# Nanobody design against leucyl/phenylalanyl-tRNA--protein transferase

The target is a bacterial leucyl/phenylalanyl-tRNA--protein transferase.

Target sequence: MPAAESATEEGLVAIGGALTVPRLREAYSRGLFPWSARPVTWWSPDPRAVFPLDGLRVSRRLAQKIRQQRYRVSVDEAFPAVIEACASQPRQGETTWITQPFQKAYAELHQAGAAHSLEIWGEDGSLVGGVYGVATGACFSGESMFHRRPDASKLALYHLVERLREKGFQLFDAQVLNPFTEQMGAVEISRSQFLALLRRAIAVDAGF

Starting nanobody, numbered sequentially along the chain: EVQLVESGGGLVQAGGSLRLSCVASGIITKDSVIAWYRQPPGNERDWVATIFKDYIEYADSVKGRFTVSRDNAKNTLYLQMNSLEPEDTATYYCWDMLRGIWGQGTLVTVSS

The predicted pose of the binder on its target:
């Protein structure tokens, strides 16, 4: 794998290679993440988005839903369903970066203990929201989230941050800033700052 | 503004060869990501090959038969297609991934 600093202006570092457990673990530990499967593309953007673990924005509406607790939270209960739900969300002009080969690779990463999911269940037992990502030492890289009811992805993100803090995580990698993550409190830092934080975080085994 | 123009398509018998060209009107650098796609009649576009810096990746269906090369002085990417089969019949497009620009396509017909 080339150095993350060799990325193009858009953040592309390399193409090709297989989506294997060893390669995915190596990539995340070096601040790289894959985006597609034909061919696989490997990215390290500058700037890089992160969630401050003490700076998640919780609106009054979201805070009310958290207090009401009309949902159930679980971890790693339905990883295949979570990633499939993320893959089937509507996307502008394209879709399917979370293709079947991608889902298979991350299911294998989950079986190896490095990829994790957090689930939001409605009172009727249906899966209404969730998030998945990759834990590398004390860094959690949030990959994608979905919702099937209003605010369910925000609930997933809130409970994910609470778990990350509880488990002693030091870095929450959001990869690329978008309107949703910005609304929730993600900020941009330079690639070099991110890589420095990552090197410190991976030296600590936080345990998701 | 970059435009991509493919050429070199035509009719060829099975087992034959063709070389396609993709000429850019703008500057292609090592940081450009250029791909070949093909669209068989009545089907979706399917990935063929991608070049980025020193990386070249091929779809399994064309490995060993197709070769991508680049002539930076001419702003041209080539697709050398050997051992052509009827299932290689398609319109072939080049695509600049980072700019989101497609060429117009060039038709390749492989007869048995």
């Amino acid at each position: 794998m080339p150095a993350a600093e060799s990325a193009t202006e858009e953040g592309l570092v390399a193409i090709g290679g297989a989506l294997t457990v060893p390669r995915l673990r190596e990539a995340y530990s070096r601040g790289l993440f894959p985006w597609s499967a034909r061919p696989v593309t490997w990215w390290s953007p500058d700037p890089r988005a992160v969630f401050p673990l003490d700076g998640l924005r919780v609106s009054r509406r979201l805070a009310q839903k958290i207090r009401q607790q009309r949902y159930r939270v679980s971890v790693d209960e339905a990883f295949p369903a979570v990633i499939e739900a993320c893959a089937s969300q509507p996307r502008q002009g394209e879709t399917t970066w979370i293709t079947q080969p991608f889902q298979k690779a991350y299911a294998e990463l989950h079986q190896a203990g490095a990829a994790h999911s957090l689930e939001i269940w409605g009172e009727d037992g249906s899966l209404v929201g969730g998030v998945y990502g990759v834990a590398t030492g004390a860094c959690f890289s949030g990959e994608s989230m979905f919702h099937r009811r209003p605010d369910a992805s925000k609930l997933a993100l809130y409970h994910l941050v609470e778990r990350l803090r509880e488990k002693g995580f030091q870095l929450f990698d959001a990869q690329v800033l978008n309107p949703f993550t910005e609304q929730m409190g993600a900020v941009e830092i330079s690639r070099s700052q991110f890589l420095a934080l990552l090197r410190r975080a991976i030296a600590v085994d936080a345990g998701f | 503004e970059v435009q991509l123009v493919e050429s070199g398509g035509g009719l060829v018998q099975a087992g034959g060869s063709l070389r396609l060209s993709c000429v850019a009107s703008g500057i292609i650098t090592k940081d450009s990501v250029i791909a070949w796609y093909r669209q068989p009649p009545g089907n979706e576009r399917d990935w063929v090959a991608t070049i980025f810096k020193d990386y070249i990746e091929y779809a399994d269906s064309v490995k060993g038969r197709f070769t991508v090369s680049r002539d930076n002085a001419k702003n041209t990417l080539y697709l050398q297609m050997n051992s052509l089969e009827p299932e290689d019949t398609a319109t072939y497009y080049c695509w600049d991934m980072l700019r989101g620009i497609w060429g117009q396509g060039t038709l390749v017909t492989v007869s048995s």

The structures and effects described here are predictions from a structural model and have not been verified by experiment.

## CDR2 and the surface around target I15

The first candidate carries E57F in the binder's CDR2, where the glutamate rests against target I15, G16 and P39. It ranks far worse than the starting design, which serves as the baseline. The model cannot place this nanobody on the target with confidence. Although the neighboring residues are largely nonpolar, a rigid ring may fit poorly where a slender, flexible side chain lies.

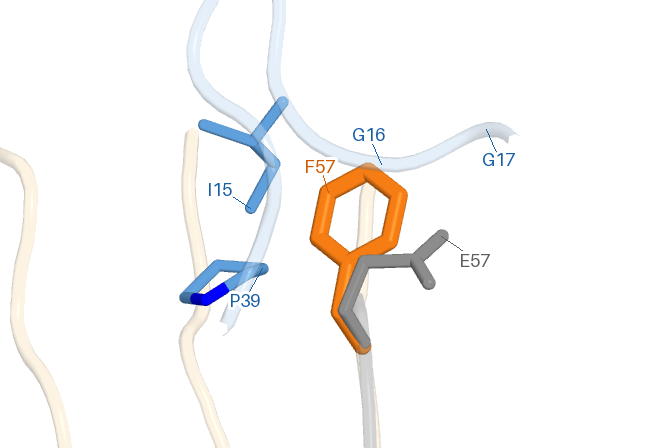
E57F laid onto the baseline's pose near target I15, G16, G17 and P39, with the old side chain in gray, the new one in orange and target residues in blue. Each close-up shows one of several predicted models, with close polar atoms joined by dashes; only those that persist from model to model count as bonds in the text.

Y55L replaces a CDR2 tyrosine that lies against A14 and I15 on a target strand. The ranking is essentially unchanged, and the baseline stays. Leucine reaches the same residues, which suggests that this contact needs neither the aromatic ring nor its hydroxyl.

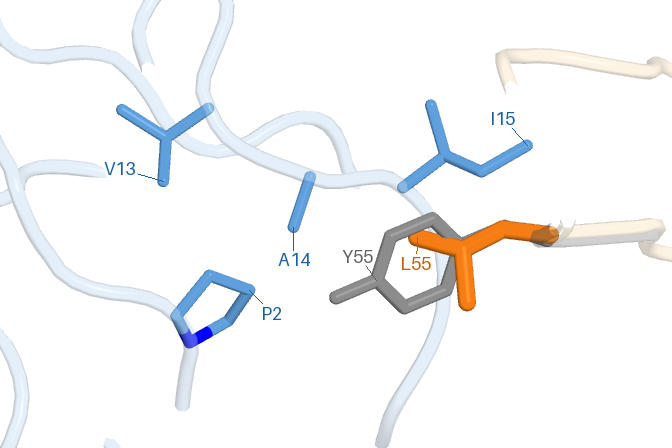
Y55L beside target P2, V13, A14 and I15.

The next candidate combines D31I in CDR1 with T50L in CDR2. The aspartate touches target T8, and the threonine sits against target I15 and P39. Together, the replacements are expected to reduce affinity sharply, and both are dropped. No reliable binding arrangement emerges. Each puts a hydrophobic group in place of a small polar one, and their effects cannot be separated here.

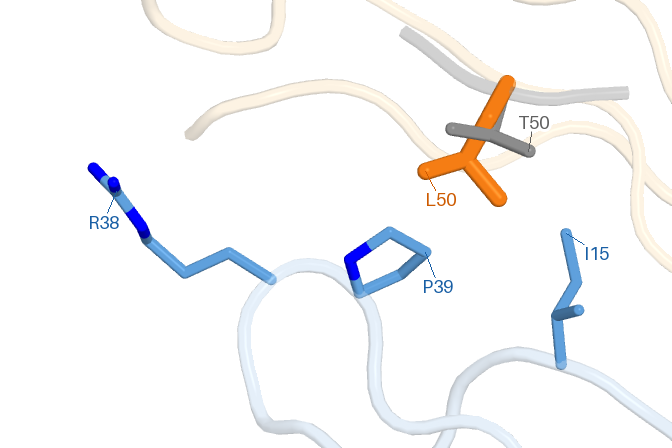
T50L overlaid on the baseline's pose, with target I15, R38 and P39.

F52L and Y55V both shrink aromatic residues in CDR2. Binder F52 spans target T8 and the strand from L12 to I15, while Y55 meets A14 and I15. This pair ranks far below the baseline and leaves the nanobody's position uncertain. Losing the broad face of F52 is a plausible cause, since position 55 tolerates a smaller leucine, but neither replacement is tested alone.

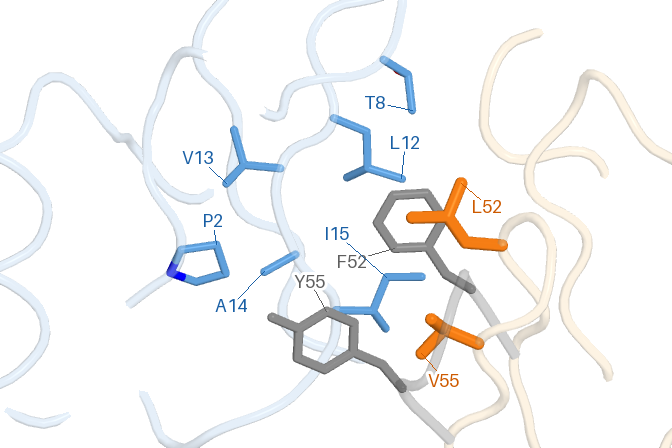
F52L and Y55V with target P2, T8, L12, V13, A14 and I15.

## CDR3, CDR1 and the target loop at T8 and E10

Y55F removes the hydroxyl from the binder tyrosine beside target A14 and I15. It comes with L98Y in CDR3, where the leucine contacts target E10. The result is a much worse ranking, so neither is kept. The model finds no dependable pose, leaving no contacts to show whether the missing hydroxyl, the added ring or their combination is responsible.

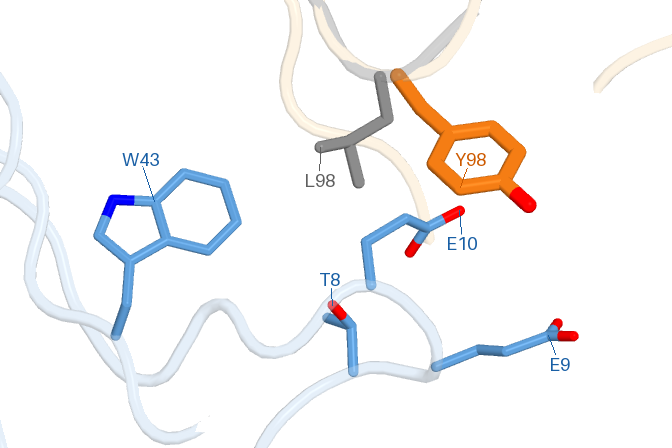
L98Y superimposed on the baseline's pose near target T8, E9, E10 and W43.

D31Q lengthens and neutralizes the CDR1 residue that leans on target T8. Predicted affinity falls, and the aspartate stays. Glutamine only grazes T8, so the shorter side chain probably sits better against this loop, although the loss of charge could also matter.

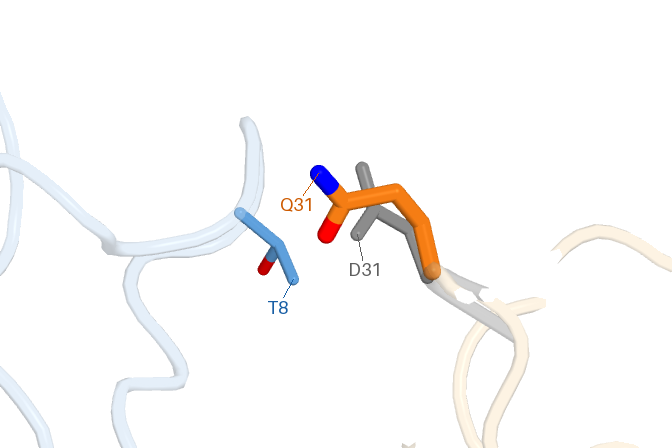
D31Q next to target T8.

## CDR2 from target S6 to I15

T50I exchanges the hydroxyl of the binder threonine lying against target I15 and P39 for a larger hydrocarbon branch. The candidate ranks far worse than the baseline, with no trustworthy placement on the target. Isoleucine looks chemically suited to these nonpolar neighbors, so the likely problem is lack of room. Crowding would also fit the earlier result for the pair containing T50L.

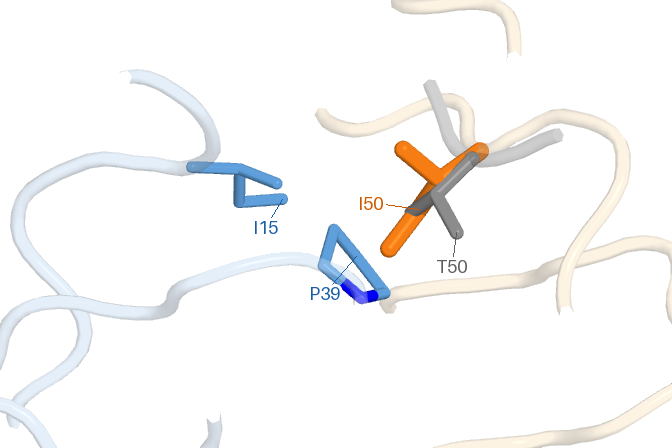
T50I alongside target I15 and P39.

K53R changes a CDR2 lysine that donates a hydrogen bond to the backbone of target S6, in a helix. This replacement is expected to enhance affinity greatly, and the candidate becomes the baseline. Arginine makes the same backbone bond, so the contacts alone do not explain the gain. Its flat guanidinium group keeps the positive charge and offers several donor directions, which may allow better bond geometry.

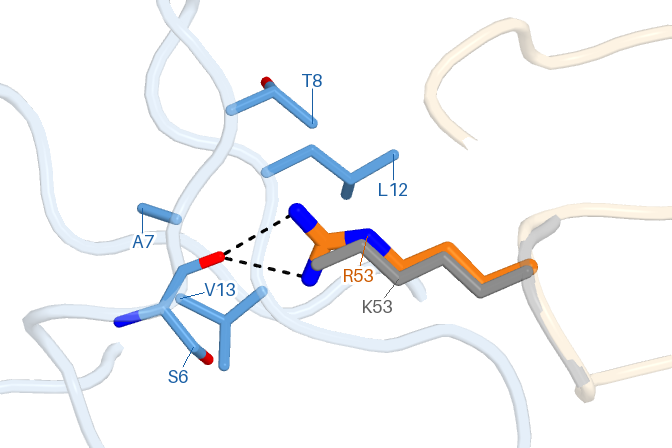
K53R with target S6, A7, T8, L12 and V13.

With R53 in place, Y55T puts a small polar residue where the binder's tyrosine covers target A14 and I15. It ranks better and is carried forward into the baseline. Threonine keeps the contact with I15 and gives up the one with A14. Extra contact therefore does not account for the improvement. A compact, beta-branched residue may simply suit the local shape of CDR2.

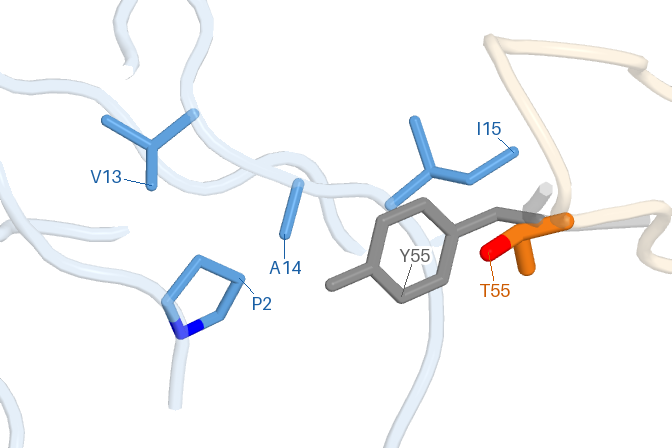
Y55T near target P2, V13, A14 and I15.

F52Y adds a hydroxyl to the binder ring that lies across target T8, L12, V13, A14 and I15. A large loss of affinity is predicted, and F52 is retained. Tyrosine gains a hydrogen bond to the backbone of L12 but loses contact with V13. Accommodating the hydroxyl probably shifts the ring or carries a cost in shedding water that the new bond does not repay.

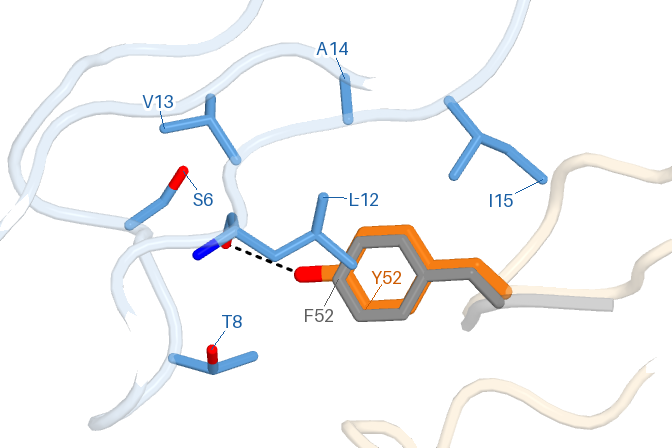
F52Y among target S6, T8, L12, V13, A14 and I15.

## CDR3 and the patch around target L12 and W43

This candidate pairs T50A with L98F. In the current baseline, binder T50 touches target I15 and P39, and binder L98 touches target E10 and W43. It ranks about level with the baseline and is not adopted. A50 keeps P39 but no longer reaches I15, while F98 adds L12 to the leucine's contacts. Elsewhere, binder V33 loses target L12, and binder M97 loses target T41. Gains around the new ring may offset these losses, though the individual effects are unknown.

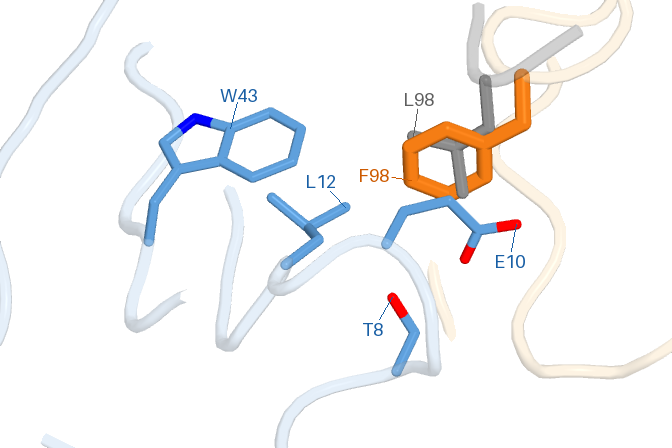
L98F with target T8, E10, L12 and W43.

L98F now comes with V33A, which trims a CDR1 valine resting on target L12. The leucine at 98 again starts out against target E10 and W43. The pair ranks better, and both replacements join the baseline. F98 contacts E10, L12 and W43, A33 only brushes L12, and binder M97 again loses T41. The ring may take over the covering of L12 while alanine makes room for it. Neither replacement is tested alone, so the credit belongs to the pair.

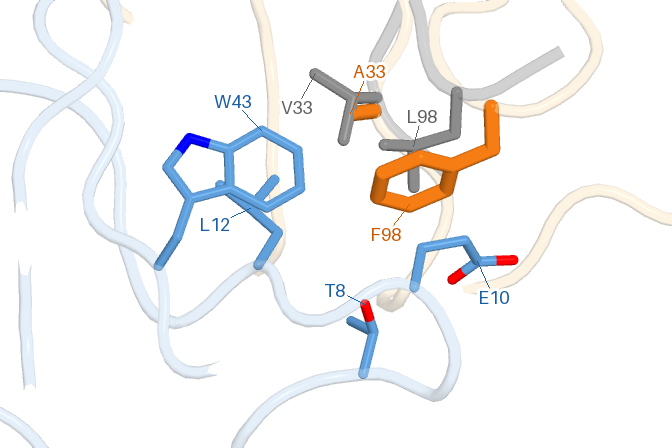
L98F and V33A beside target T8, E10, L12 and W43.

M97I alters the CDR3 methionine that lies against target W43. Affinity is expected to drop, so methionine remains. Isoleucine makes no consistent contact with the target. Both residues are hydrophobic, but the long, unbranched methionine can probably reach the tryptophan ring where a shorter, branched chain cannot.

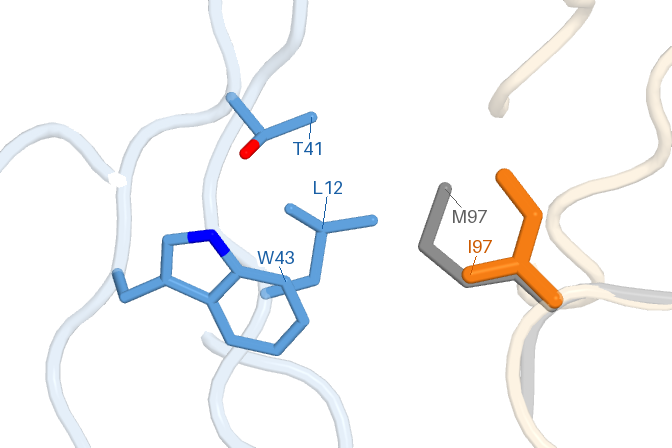
M97I near target L12, T41 and W43.

## CDR2 and CDR3 contacts with target S6, E10 and I15

R53H replaces the binder arginine that bonds to the backbone of target S6. This candidate ranks worse and is set aside. Histidine loses the hydrogen bond and makes only a faint contact with T8. It is shorter than either lysine or arginine and mostly uncharged, so reach, and possibly charge, appears to matter here.

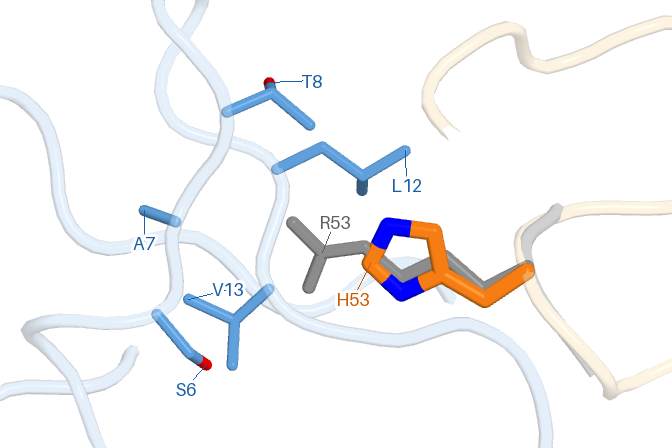
R53H with target S6, A7, T8, L12 and V13.

F98Y adds a hydroxyl to the CDR3 ring that meets target E10, L12 and W43. Predicted affinity hardly changes, and the baseline keeps F98. Tyrosine forms a hydrogen bond to T8 and holds on to E10 and L12, but loses W43, while binder M97 regains target T41. These changes seem to balance. Tolerance of Y98 here casts some suspicion on Y55F in the earlier Y55F and L98Y pair, although the surrounding binder sequence has since changed.

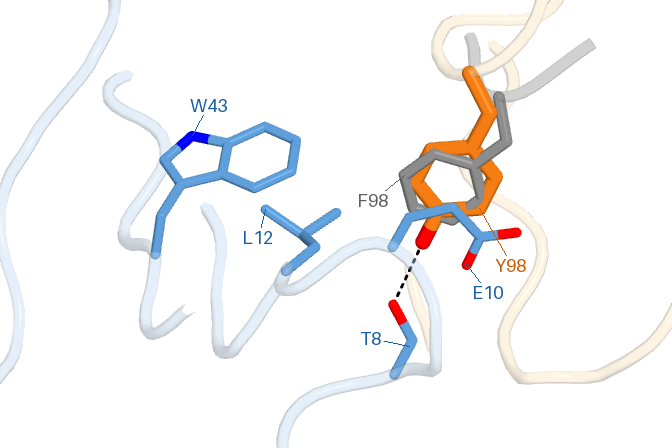
F98Y beside target T8, E10, L12 and W43.

E57Y places a tyrosine where the binder's glutamate contacts target I15, G16 and P39. It ranks far worse than the baseline and is discarded. Y57 touches only I15, and its neighbors are affected too: binder T50 loses P39, and binder F52 loses V13 and A14. The ring probably pushes CDR2 out of its close fit along the target strand, an explanation that also suits E57F.

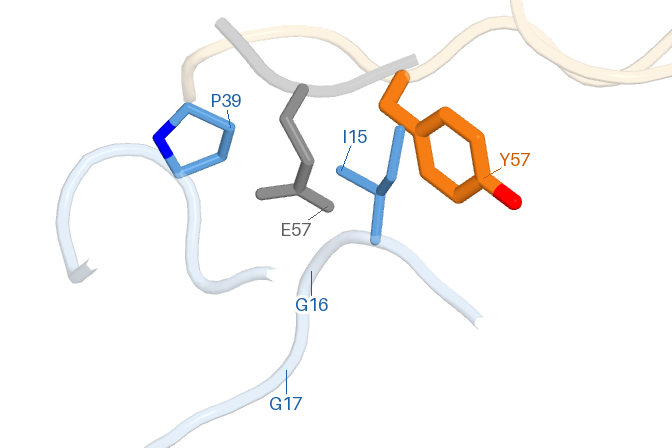
E57Y near target I15, G16, G17 and P39.

## The resulting complex

The best design carries V33A, K53R, Y55T and L98F. It ranks far better than the starting nanobody, and its interface is predicted with confidence.

Final sequence: EVQLVESGGGLVQAGGSLRLSCVASGIITKDSAIAWYRQPPGNERDWVATIFRDTIEYADSVKGRFTVSRDNAKNTLYLQMNSLEPEDTATYYCWDMFRGIWGQGTLVTVSS

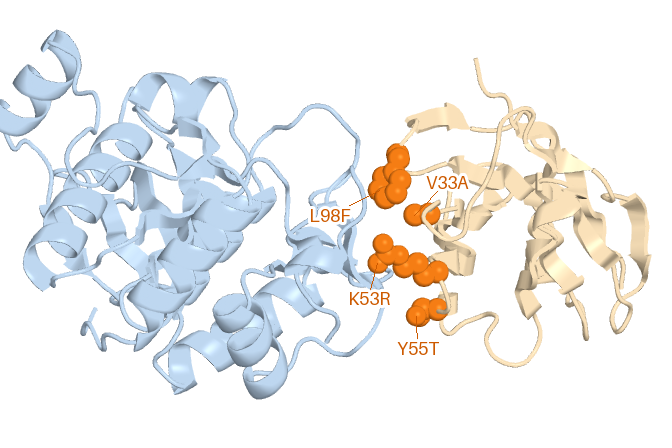
The whole final complex, with the target in pale blue, the binder in pale orange and the side chains that differ from the start as orange spheres.

## What this target wants from a binder

The predictions favor a close fit between CDR2 and the target strand from L12 to I15. Binder position 52 does best with phenylalanine lying across this surface and T8. Position 53 favors a long, positively charged donor to the S6 backbone, with arginine well ahead of lysine. Around target I15, the preferred residues are a small threonine at 50, threonine in place of tyrosine at 55, and the flexible glutamate at 57.

In CDR3, the model favors methionine at 97 to reach target W43. An aromatic ring at 98 against target E10 and L12 works well alongside alanine at 33, with phenylalanine and tyrosine about equal. In CDR1, aspartate is preferred to glutamine at 31, beside target T8. In the binder's framework, D46 forms a salt bridge with target R38, and W47 lies against R38 and P39, though neither is varied.

The predictions argue against larger hydrophobic residues at 50, aromatic rings at 57, a hydroxyl on the ring at 52, and shorter side chains such as histidine at 53 or isoleucine at 97. An added hydrogen bond is not favored for its own sake: at both 52 and 98, it comes with lost packing and no predicted gain in affinity.